# Exploring a minibinder interface, substitution by substitution

The target is a carboxymuconolactone decarboxylase-like domain-containing protein from unclassified Chloroflexota.

Target sequence: MPTIRIPEESQHSDMVRKIDAMIRELSKAPAMTPSTRALGLRPSLLMINHQELAYVMATRKLMNQQKRMIALAVAAVAAAPYELVAHTRGLQREYAMSDSEIVEVVATIAHVSSINLFEQAIAAFNDGAPMRAGDPSLPILVEVRQRLGNVPRYFLYMAADAQFAKIVLDREIATIHEGEVSRLNKELRQLGMTNEQLFEATTVVSVFGKNSAFSTALQLEPMPA

Starting binder: MRLSKEEKAWLRFIVSLIYYMKNGNLEGLIEALKEYMKVIAKDNGMTKEEFKEVLKEAFGGNPEIYARVLEELADVFEELDE

The predicted pose of the binder on its target:
Amino acid sequence: MPTIRIPEESQHSDMVRKIDAMIRELSKAPAMTPSTRALGLRPSLLMINHQELAYVMATRKLMNQQKRMIALAVAAVAAAPYELVAHTRGLQREYAMSDSEIVEVVATIAHVSSINLFEQAIAAFNDGAPMRAGDPSLPILVEVRQRLGNVPRYFLYMAADAQFAKIVLDREIATIHEGEVSRLNKELRQLGMTNEQLFEATTVVSVFGKNSAFSTALQLEPMPA
Amino acid sequence: MRLSKEEKAWLRFIVSLIYYMKNGNLEGLIEALKEYMKVIAKDNGMTKEEFKEVLKEAFGGNPEIYARVLEELADVFEELDE
Repeated sequence: MPTIRIPEESQHSDMVRKIDAMIRELSKAPAMTPSTRALGLRPSLLMINHQELAYVMATRKLMNQQKRMIALAVAAVAAAPYELVAHTRGLQREYAMSDSEIVEVVATIAHVSSINLFEQAIAAFNDGAPMRAGDPSLPILVEVRQRLGNVPRYFLYMAADAQFAKIVLDREIATIHEGEVSRLNKELRQLGMTNEQLFEATTVVSVFGKNSAFSTALQLEPMPA
Repeated sequence: MRLSKEEKAWLRFIVSLIYYMKNGNLEGLIEALKEYMKVIAKDNGMTKEEFKEVLKEAFGGNPEIYARVLEELADVFEELDE
């Protein structure tokens, strides 16, 4: 249930409708979305939102599929239901991603989120128990080194319980280290690290972080399928 | 289409970047970067010079991160061709 009354399309001015048309040319939405209807209460903010979308959708150093995946990751980290639905649908409709491929993307995001939460606990309990680094000679850490080629720092702490560390190791391999050889263009594989690509990725994160906060704070409901 | 190992490593790096921006988890970012660079460098036959240029372009403007990245990726660098 939205926190405010979200005006219907017919209740908005001609100015808002013109801005909506510009947004939908970029987004390909079939109708004025709930977020546009809400943001249209402040037409100048809606125009800026259009400018942000136009900026993000412009092809620069990142492919638009990559930007959609960043948007989905931002929505997942923010726990933003409106954006999760929007970006999942976008990936499936525009890039033919199957339900199985979406699960692979989401599982990767979830795994990294799980590791991040554990790393926050390591930092929070800096002075010792329960978060103490294990001896690298422990059998589970020898296995980690054998299977990954190195021992990520978080595994040193997870080794306090070998059973848990083993589960996370198996999960990391299944979610991140399995897959087909990429057919992505050379620019994607090489350019993921340039200053220009990192800046662009940051702008996408920033814009969709704002979108996630906005839709979540207003409790916007996804468009019907 | 199934996701590739390269796409998954890239996504892991992106999610770690989001968390770094959100809570300052540099250690997580460095770990994800290490894994992503391993995949890219090996799959593309990257030379040592190309590897250095990529890292310099990405992190050369942040001396603290750059120094950490160079240290953490030394093993990857040693495996590359001249």

Every complex described here is a computer model, and every binding outcome is predicted from those models rather than measured.

## Step 1: M1Q and K22R

With M1Q and K22R set against the template (the best binder so far, here the starting design), the predicted advantage goes to the template. At the binder's N-terminus, glutamine only grazes target E101, as methionine does. In helix 1, arginine rests against target V77, which the lysine hardly reaches. That closer fit does not explain the decline, and neither substitution is kept.

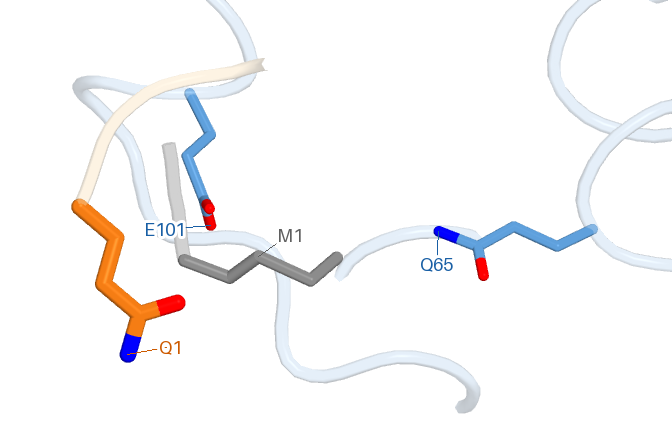
M1Q with target Q65 and E101, showing the old side chain in gray, the new one in orange and target residues in blue. Dashes in these pictures mark polar contacts in a single prediction; only those that persist from model to model count as bonds in the text.

## Step 2: L3F and E7V

Swapping in L3F and E7V is expected to leave the design about as good a binder as before. In the binder's opening loop, F3 keeps leucine's contacts with target E104 and V105 and extends to M97 and E101. In helix 1, V7 meets target L188, where glutamate has no lasting partner.

Elsewhere, binder K8 gains a salt bridge to target E104, while binder E57 loses a backbone hydrogen bond to target N195. Touching more of the target brings no clear benefit here, so the template stays.

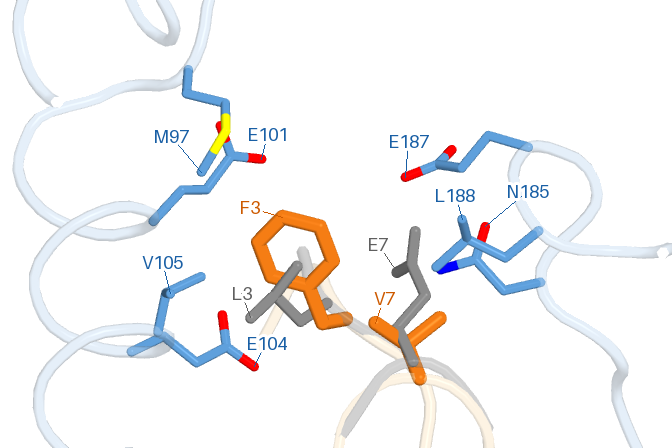
L3F and E7V with target residues including M97, E101, E104, V105 and L188.

## Step 3: W10L and R12Y

For the W10L and R12Y variant, the computed verdict is strongly detrimental. Both positions lie in binder helix 1. In the template, W10 lies against target Q66, M69 and I70, while R12 touches target V112, hydrogen-bonds to Y154 and forms a salt bridge with E172.

The variant cannot be placed reliably on the target, so its contacts are unknown. Shrinking tryptophan to leucine may leave a hydrophobic patch poorly covered, but either substitution could be responsible. Both are dropped.

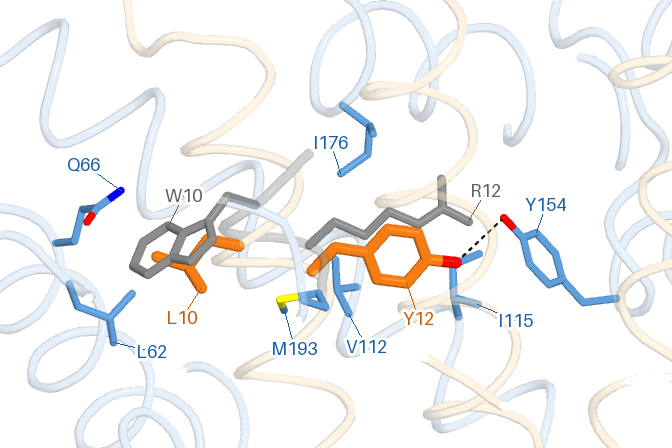
R12Y and W10L with target residues including Q66, V112, Y154 and I176.

## Step 4: R2K and Y19Q

Versus the template, the R2K and Y19Q variant is predicted to bind worse. In the opening loop, K2 trades arginine's salt bridge with target E104 for a backbone hydrogen bond to E101. In helix 1, Y19 sits against target V77, S113 and N116 and hydrogen-bonds to S113. Glutamine still reaches V77 and N116 but loses S113.

Tyrosine offers a broad ring with a polar tip, which plausibly suits this partly oily, partly polar patch. Both positions give something up, however, so the cost cannot be assigned to one. The template is unchanged.

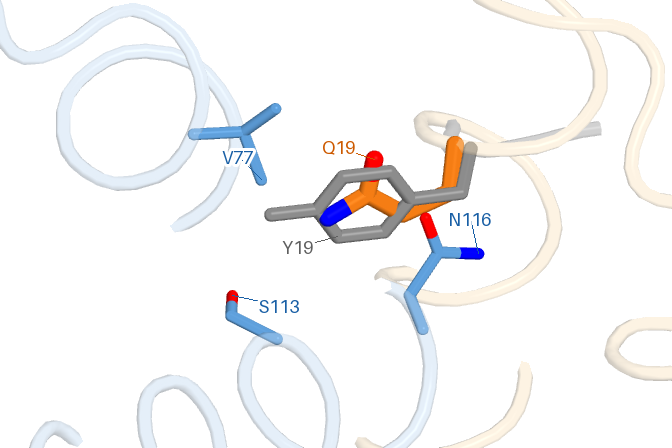
Y19Q with target V77, S113 and N116.

## Step 5: F13Y and K22N

The F13Y and K22N form of the binder is modelled as gripping the target less tightly. F13, in helix 1, nestles against target M193 and L198. Tyrosine keeps M193 and adds a hydrogen bond to the backbone of target G192, but loses L198. Binder N22, like the lysine it replaces, only brushes target V77.

One reading is that a hydroxyl is a poor bargain among these nonpolar side chains, even when it finds a partner. K22N may contribute too, and neither is carried forward.

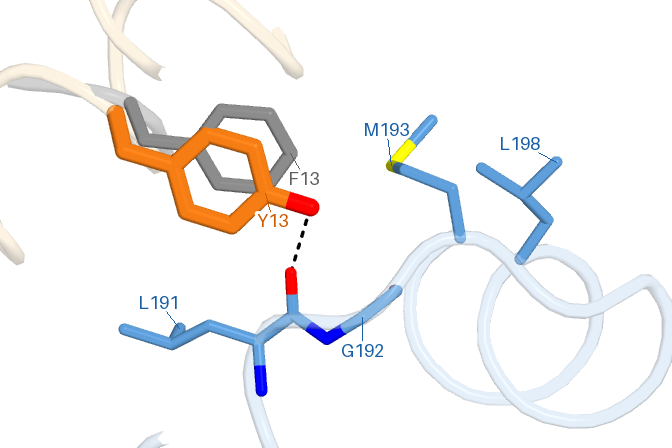
F13Y with target L191, G192, M193 and L198.

## Step 6: Y19D and E35Q

Y19D and E35Q against the template: the predicted advantage lies with the template, which stays. The short, charged D19 gives up tyrosine's contacts with target V77 and S113 and only skims N116. In binder helix 2, position 35 makes glancing contacts either way, with target N150 and H177 before and N150 and P152 after.

Binder S16 picks up a hydrogen bond to target N116, while binder N25 loses its bond to target E119. The missing ring is a likely cause of the decline, consistent with step 4.

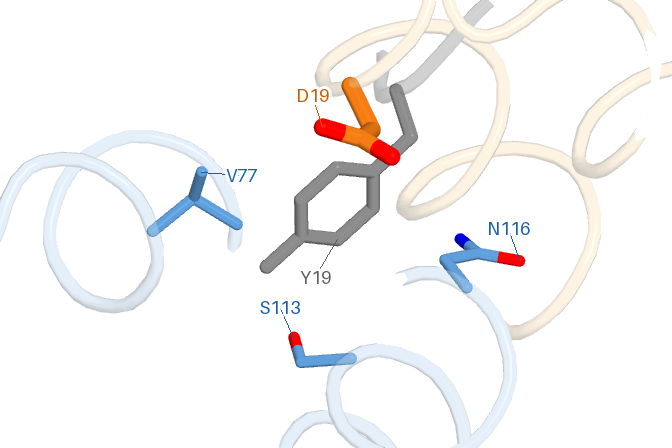
Y19D with target V77, S113 and N116.

## Step 7: W10F and Y19D

Swapping in W10F and Y19D is predicted to make a weaker binder. F10 retains target Q66 and I70 and exchanges M69 for L62. This time binder D19 hydrogen-bonds to target Q120, but the tyrosine's packing is gone again.

Phenylalanine appears able to do part of tryptophan's job. Whether it carries a cost of its own is unclear with Y19D alongside it, and both are discarded.

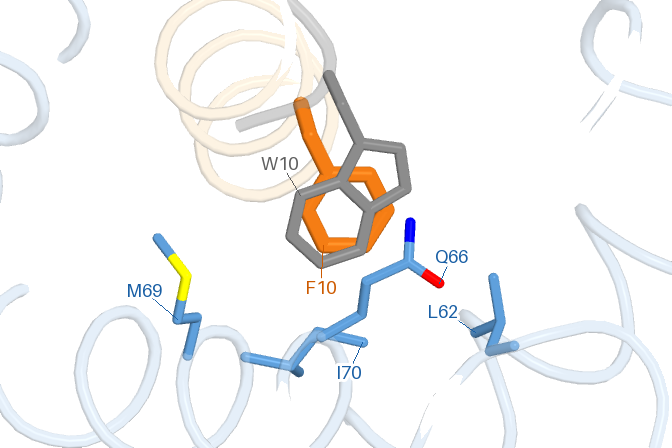
W10F with target L62, Q66, M69 and I70.

## Step 8: L17F and L33Y

The computed verdict on L17F with L33Y is beneficial. In helix 1, L17 has no consistent contact with the target, whereas the larger F17 reaches target L198. In helix 2 the reverse happens: L33 touches target M193, and Y33 has no stable partner in this model. Binder I40 and N44 also settle against target L191, while binder Y36 leaves target M193.

The gain may come from adding a ring to the hydrophobic patch that binder F13 already uses, though an indirect effect of Y33 is possible. Both substitutions enter the template.

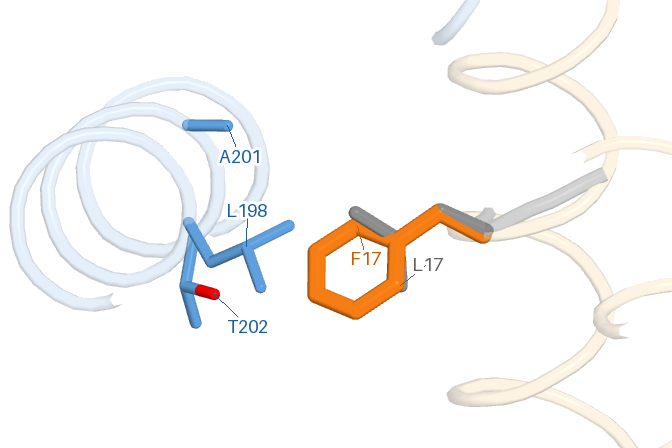
L17F with target L198, A201 and T202.

## Step 9: R2S and R12F

Compared with the new template, the R2S and R12F variant is predicted to bind better. S2 replaces the salt bridge to target E104 with a hydrogen bond. F12 gives up arginine's polar links to target Y154 and E172, keeps V112, and adds packing against H111, I115 and I176. In helix 2, binder E31 gains contact with target R153, and binder E35 hydrogen-bonds to target H177.

The surroundings of position 12 are largely nonpolar, so covering them may be worth more than a salt bridge that competes with water. The similar R12Y fares badly in step 3, which could reflect its hydroxyl or the accompanying W10L. R2S and R12F are both kept.

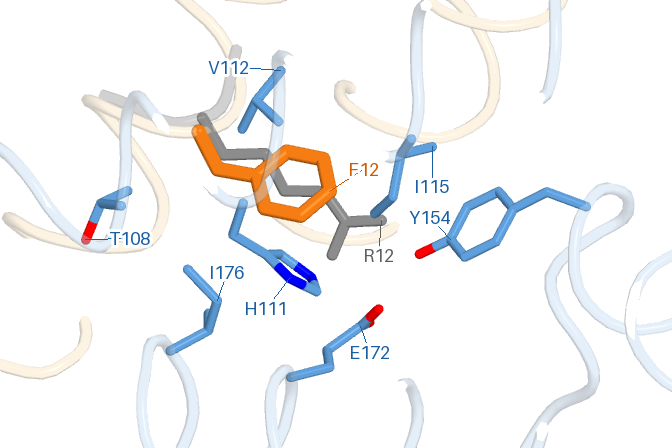
R12F with target residues including H111, V112, I115, Y154, E172 and I176.

## Step 10: F17L and Y19D

The F17L and Y19D form is expected to grip the target far less tightly. Returning binder position 17 to leucine loses target L198 and leaves only faint contact with A201 and T202. Binder D19 touches target N116 and hydrogen-bonds to Q120, but abandons V77 and S113. Binder R68 also ends up near target R153, another positive charge.

Stripping aromatic packing from both sites on helix 1 plausibly accounts for the size of the drop. The template keeps F17 and Y19.

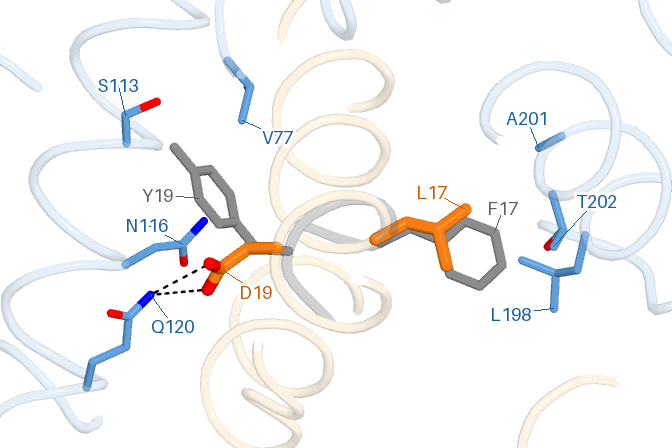
Y19D and F17L with target residues including V77, S113, N116, Q120 and L198.

## Step 11: N25M and Y36F

Between the N25M and Y36F variant and the template, the prediction favors the template. In the loop after helix 1, N25 hydrogen-bonds to target E119, while methionine instead lies along E119, Q120 and A123. In helix 2, removing the hydroxyl at position 36 shifts its contact from target G192 to M193. Binder F59 also loses target L198.

The mostly polar surface around target E119 may prefer a hydrogen-bond donor to a greasy chain, although Y36F could share the blame. Neither is kept.

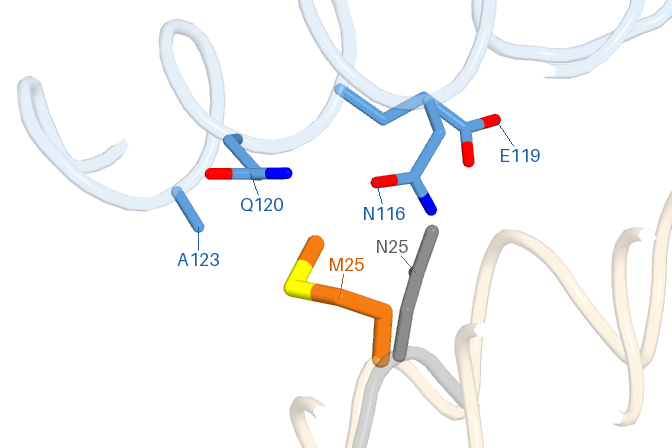
N25M with target N116, E119, Q120 and A123.

## Step 12: M1S and K5R

Swapping in M1S and K5R is predicted to give a stronger binder. S1 hydrogen-bonds to target E101, which methionine only grazes. At the start of helix 1, R5 preserves lysine's contacts with target H177 and G179 and its backbone bond to E180. It adds packing against target E178 and a hydrogen bond to the backbone of G179.

Arginine's flat, donor-rich tip seems well suited to this acidic target loop and its backbone oxygens. Either new hydrogen bond could help, and both substitutions join the template.

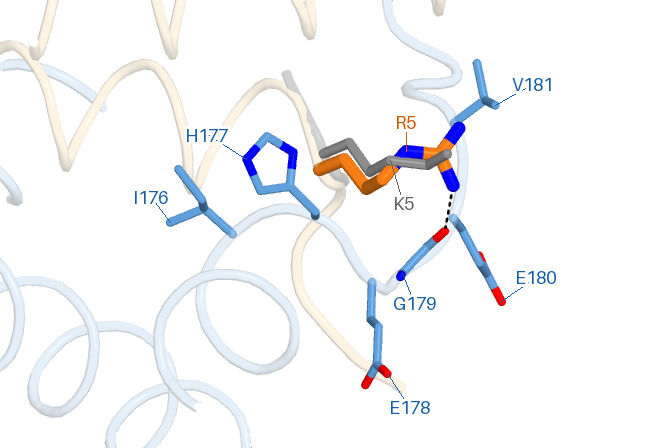
K5R with target residues I176 through V181.

## Step 13: F13W and E35D

For F13W with E35D, the predicted verdict is severely detrimental. In the template, binder F13 contacts target M193 and L198, and binder E35 hydrogen-bonds to target H177 while sitting near the similarly charged E172.

The variant yields no trustworthy bound arrangement, so there are no new contacts to interpret. Tryptophan might be too bulky, or aspartate too short to reach the histidine, but these are guesses. The template stands.

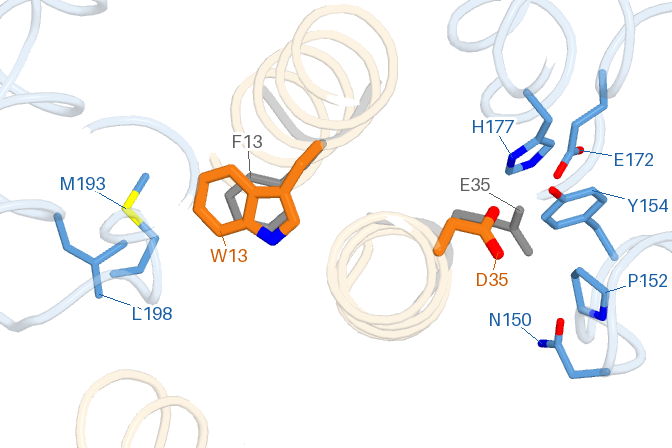
E35D and F13W with target residues including E172, H177, M193 and L198.

## Step 14: E6W and V54S

Versus the template, E6W with V54S is computed to bind worse. W6, in helix 1, sacrifices glutamate's salt bridge with target R189 and leans on M63 and L184 instead. In helix 3, S54 makes closer contact with target L191 than valine does. Binder R5 also loses its hydrogen bond to target G179.

As in step 9, a charge pair is traded for aromatic packing, but here the polar interactions may be the more valuable ones. The effect of V54S cannot be separated, and both are dropped.

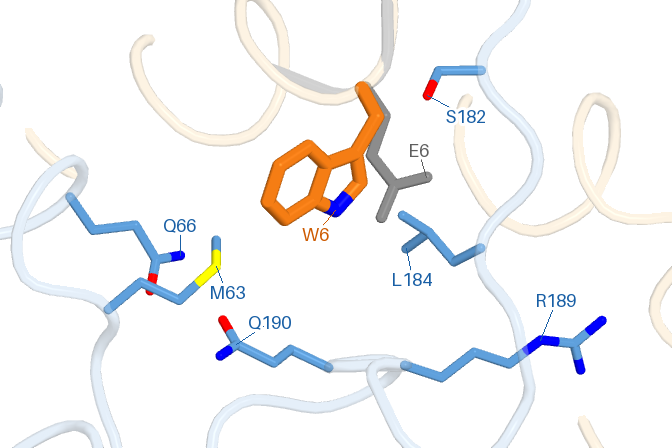
E6W with target residues including M63, L184 and R189.

## Step 15: L3H and E57G

The L3H and E57G form is predicted to hold the target less tightly. H3 keeps leucine's contacts, spreads onto target M97, E101 and E104, and hydrogen-bonds to the E101 backbone. In helix 3, glycine removes only a marginal contact with target T194.

These contacts do little to explain the result. Glycine may destabilize the binder's helix, or the polar histidine may be costly to bury. Neither substitution is retained.

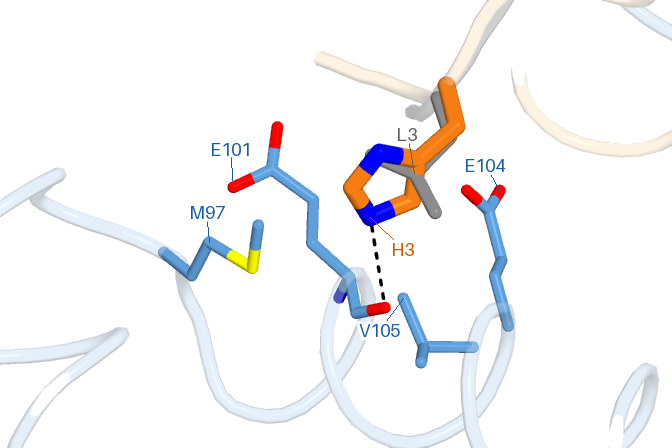
L3H with target M97, E101, E104 and V105.

## Step 16: E31M and L73I

E31M and L73I against the template: the template has a large predicted advantage. In helix 2, M31 still covers target P152, R153 and Y154, but lacks glutamate's hydrogen bond to the R153 backbone. In helix 4, I73 loses leucine's contact with target N150. Hydrogen bonds from binder S1, N23 and E35 to the target disappear as well.

Removing a negative charge beside a target arginine may hurt, and a beta-branched isoleucine may disturb helix 4. The scattered losses suggest a wider shift in fit, and both substitutions are rejected.

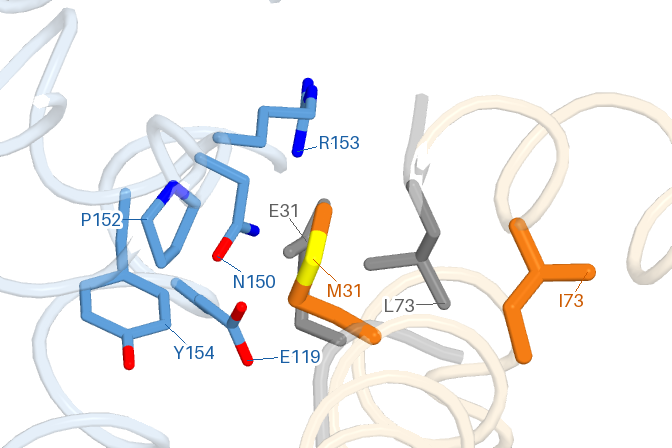
E31M and L73I with target E119, N150, P152, R153 and Y154.

## The resulting design

The best design is the template from step 12, carrying M1S, R2S, K5R, R12F, L17F and L33Y. It is predicted to bind far better than the starting design, and its interface is modelled with confidence.

Final binder: SSLSREEKAWLFFIVSFIYYMKNGNLEGLIEAYKEYMKVIAKDNGMTKEEFKEVLKEAFGGNPEIYARVLEELADVFEELDE

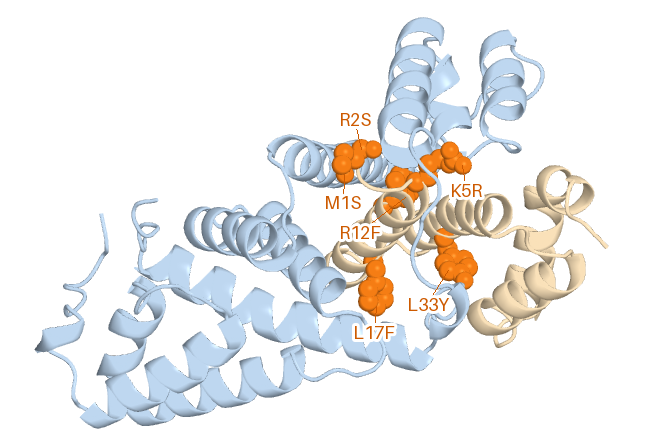
The whole final complex, with the target in pale blue, the binder in pale orange and side chains that differ from the start as orange spheres.

## What this target wants from a binder

Because the substitutions come in pairs, preferences at single positions are inferences. The predictions favor a binder whose helix 1 carries the interface with a broad hydrophobic surface. W10 covers target Q66, M69 and I70. F12 fits among target H111, V112, I115 and I176, while F13 and F17 share target L198. The aliphatic L11, I14, V15 and I18 complete the binder's surface, though they are never varied. Position 19 appears to want tyrosine, which both covers target V77 and hydrogen-bonds to S113.

Around this core, the predictions favor polar side chains matched to their neighbors. Serines at binder positions 1 and 2 bond to target E101 and E104, and R5 engages the target's H177 to E180 stretch. Binder E6 pairs with target R189, binder N25 with target E119, and binder E31 with the backbone of target R153.

The predictions disfavor variants with glutamine or aspartate at binder position 19, a smaller residue at 10, or tyrosine or tryptophan at 13. The same goes for those with hydrophobic replacements at 6, 25 or 31, or glycine at 57. Extra contact alone is an unreliable guide: the favored designs put phenylalanine against the target's nonpolar patches and preserve the polar partnerships at the rim.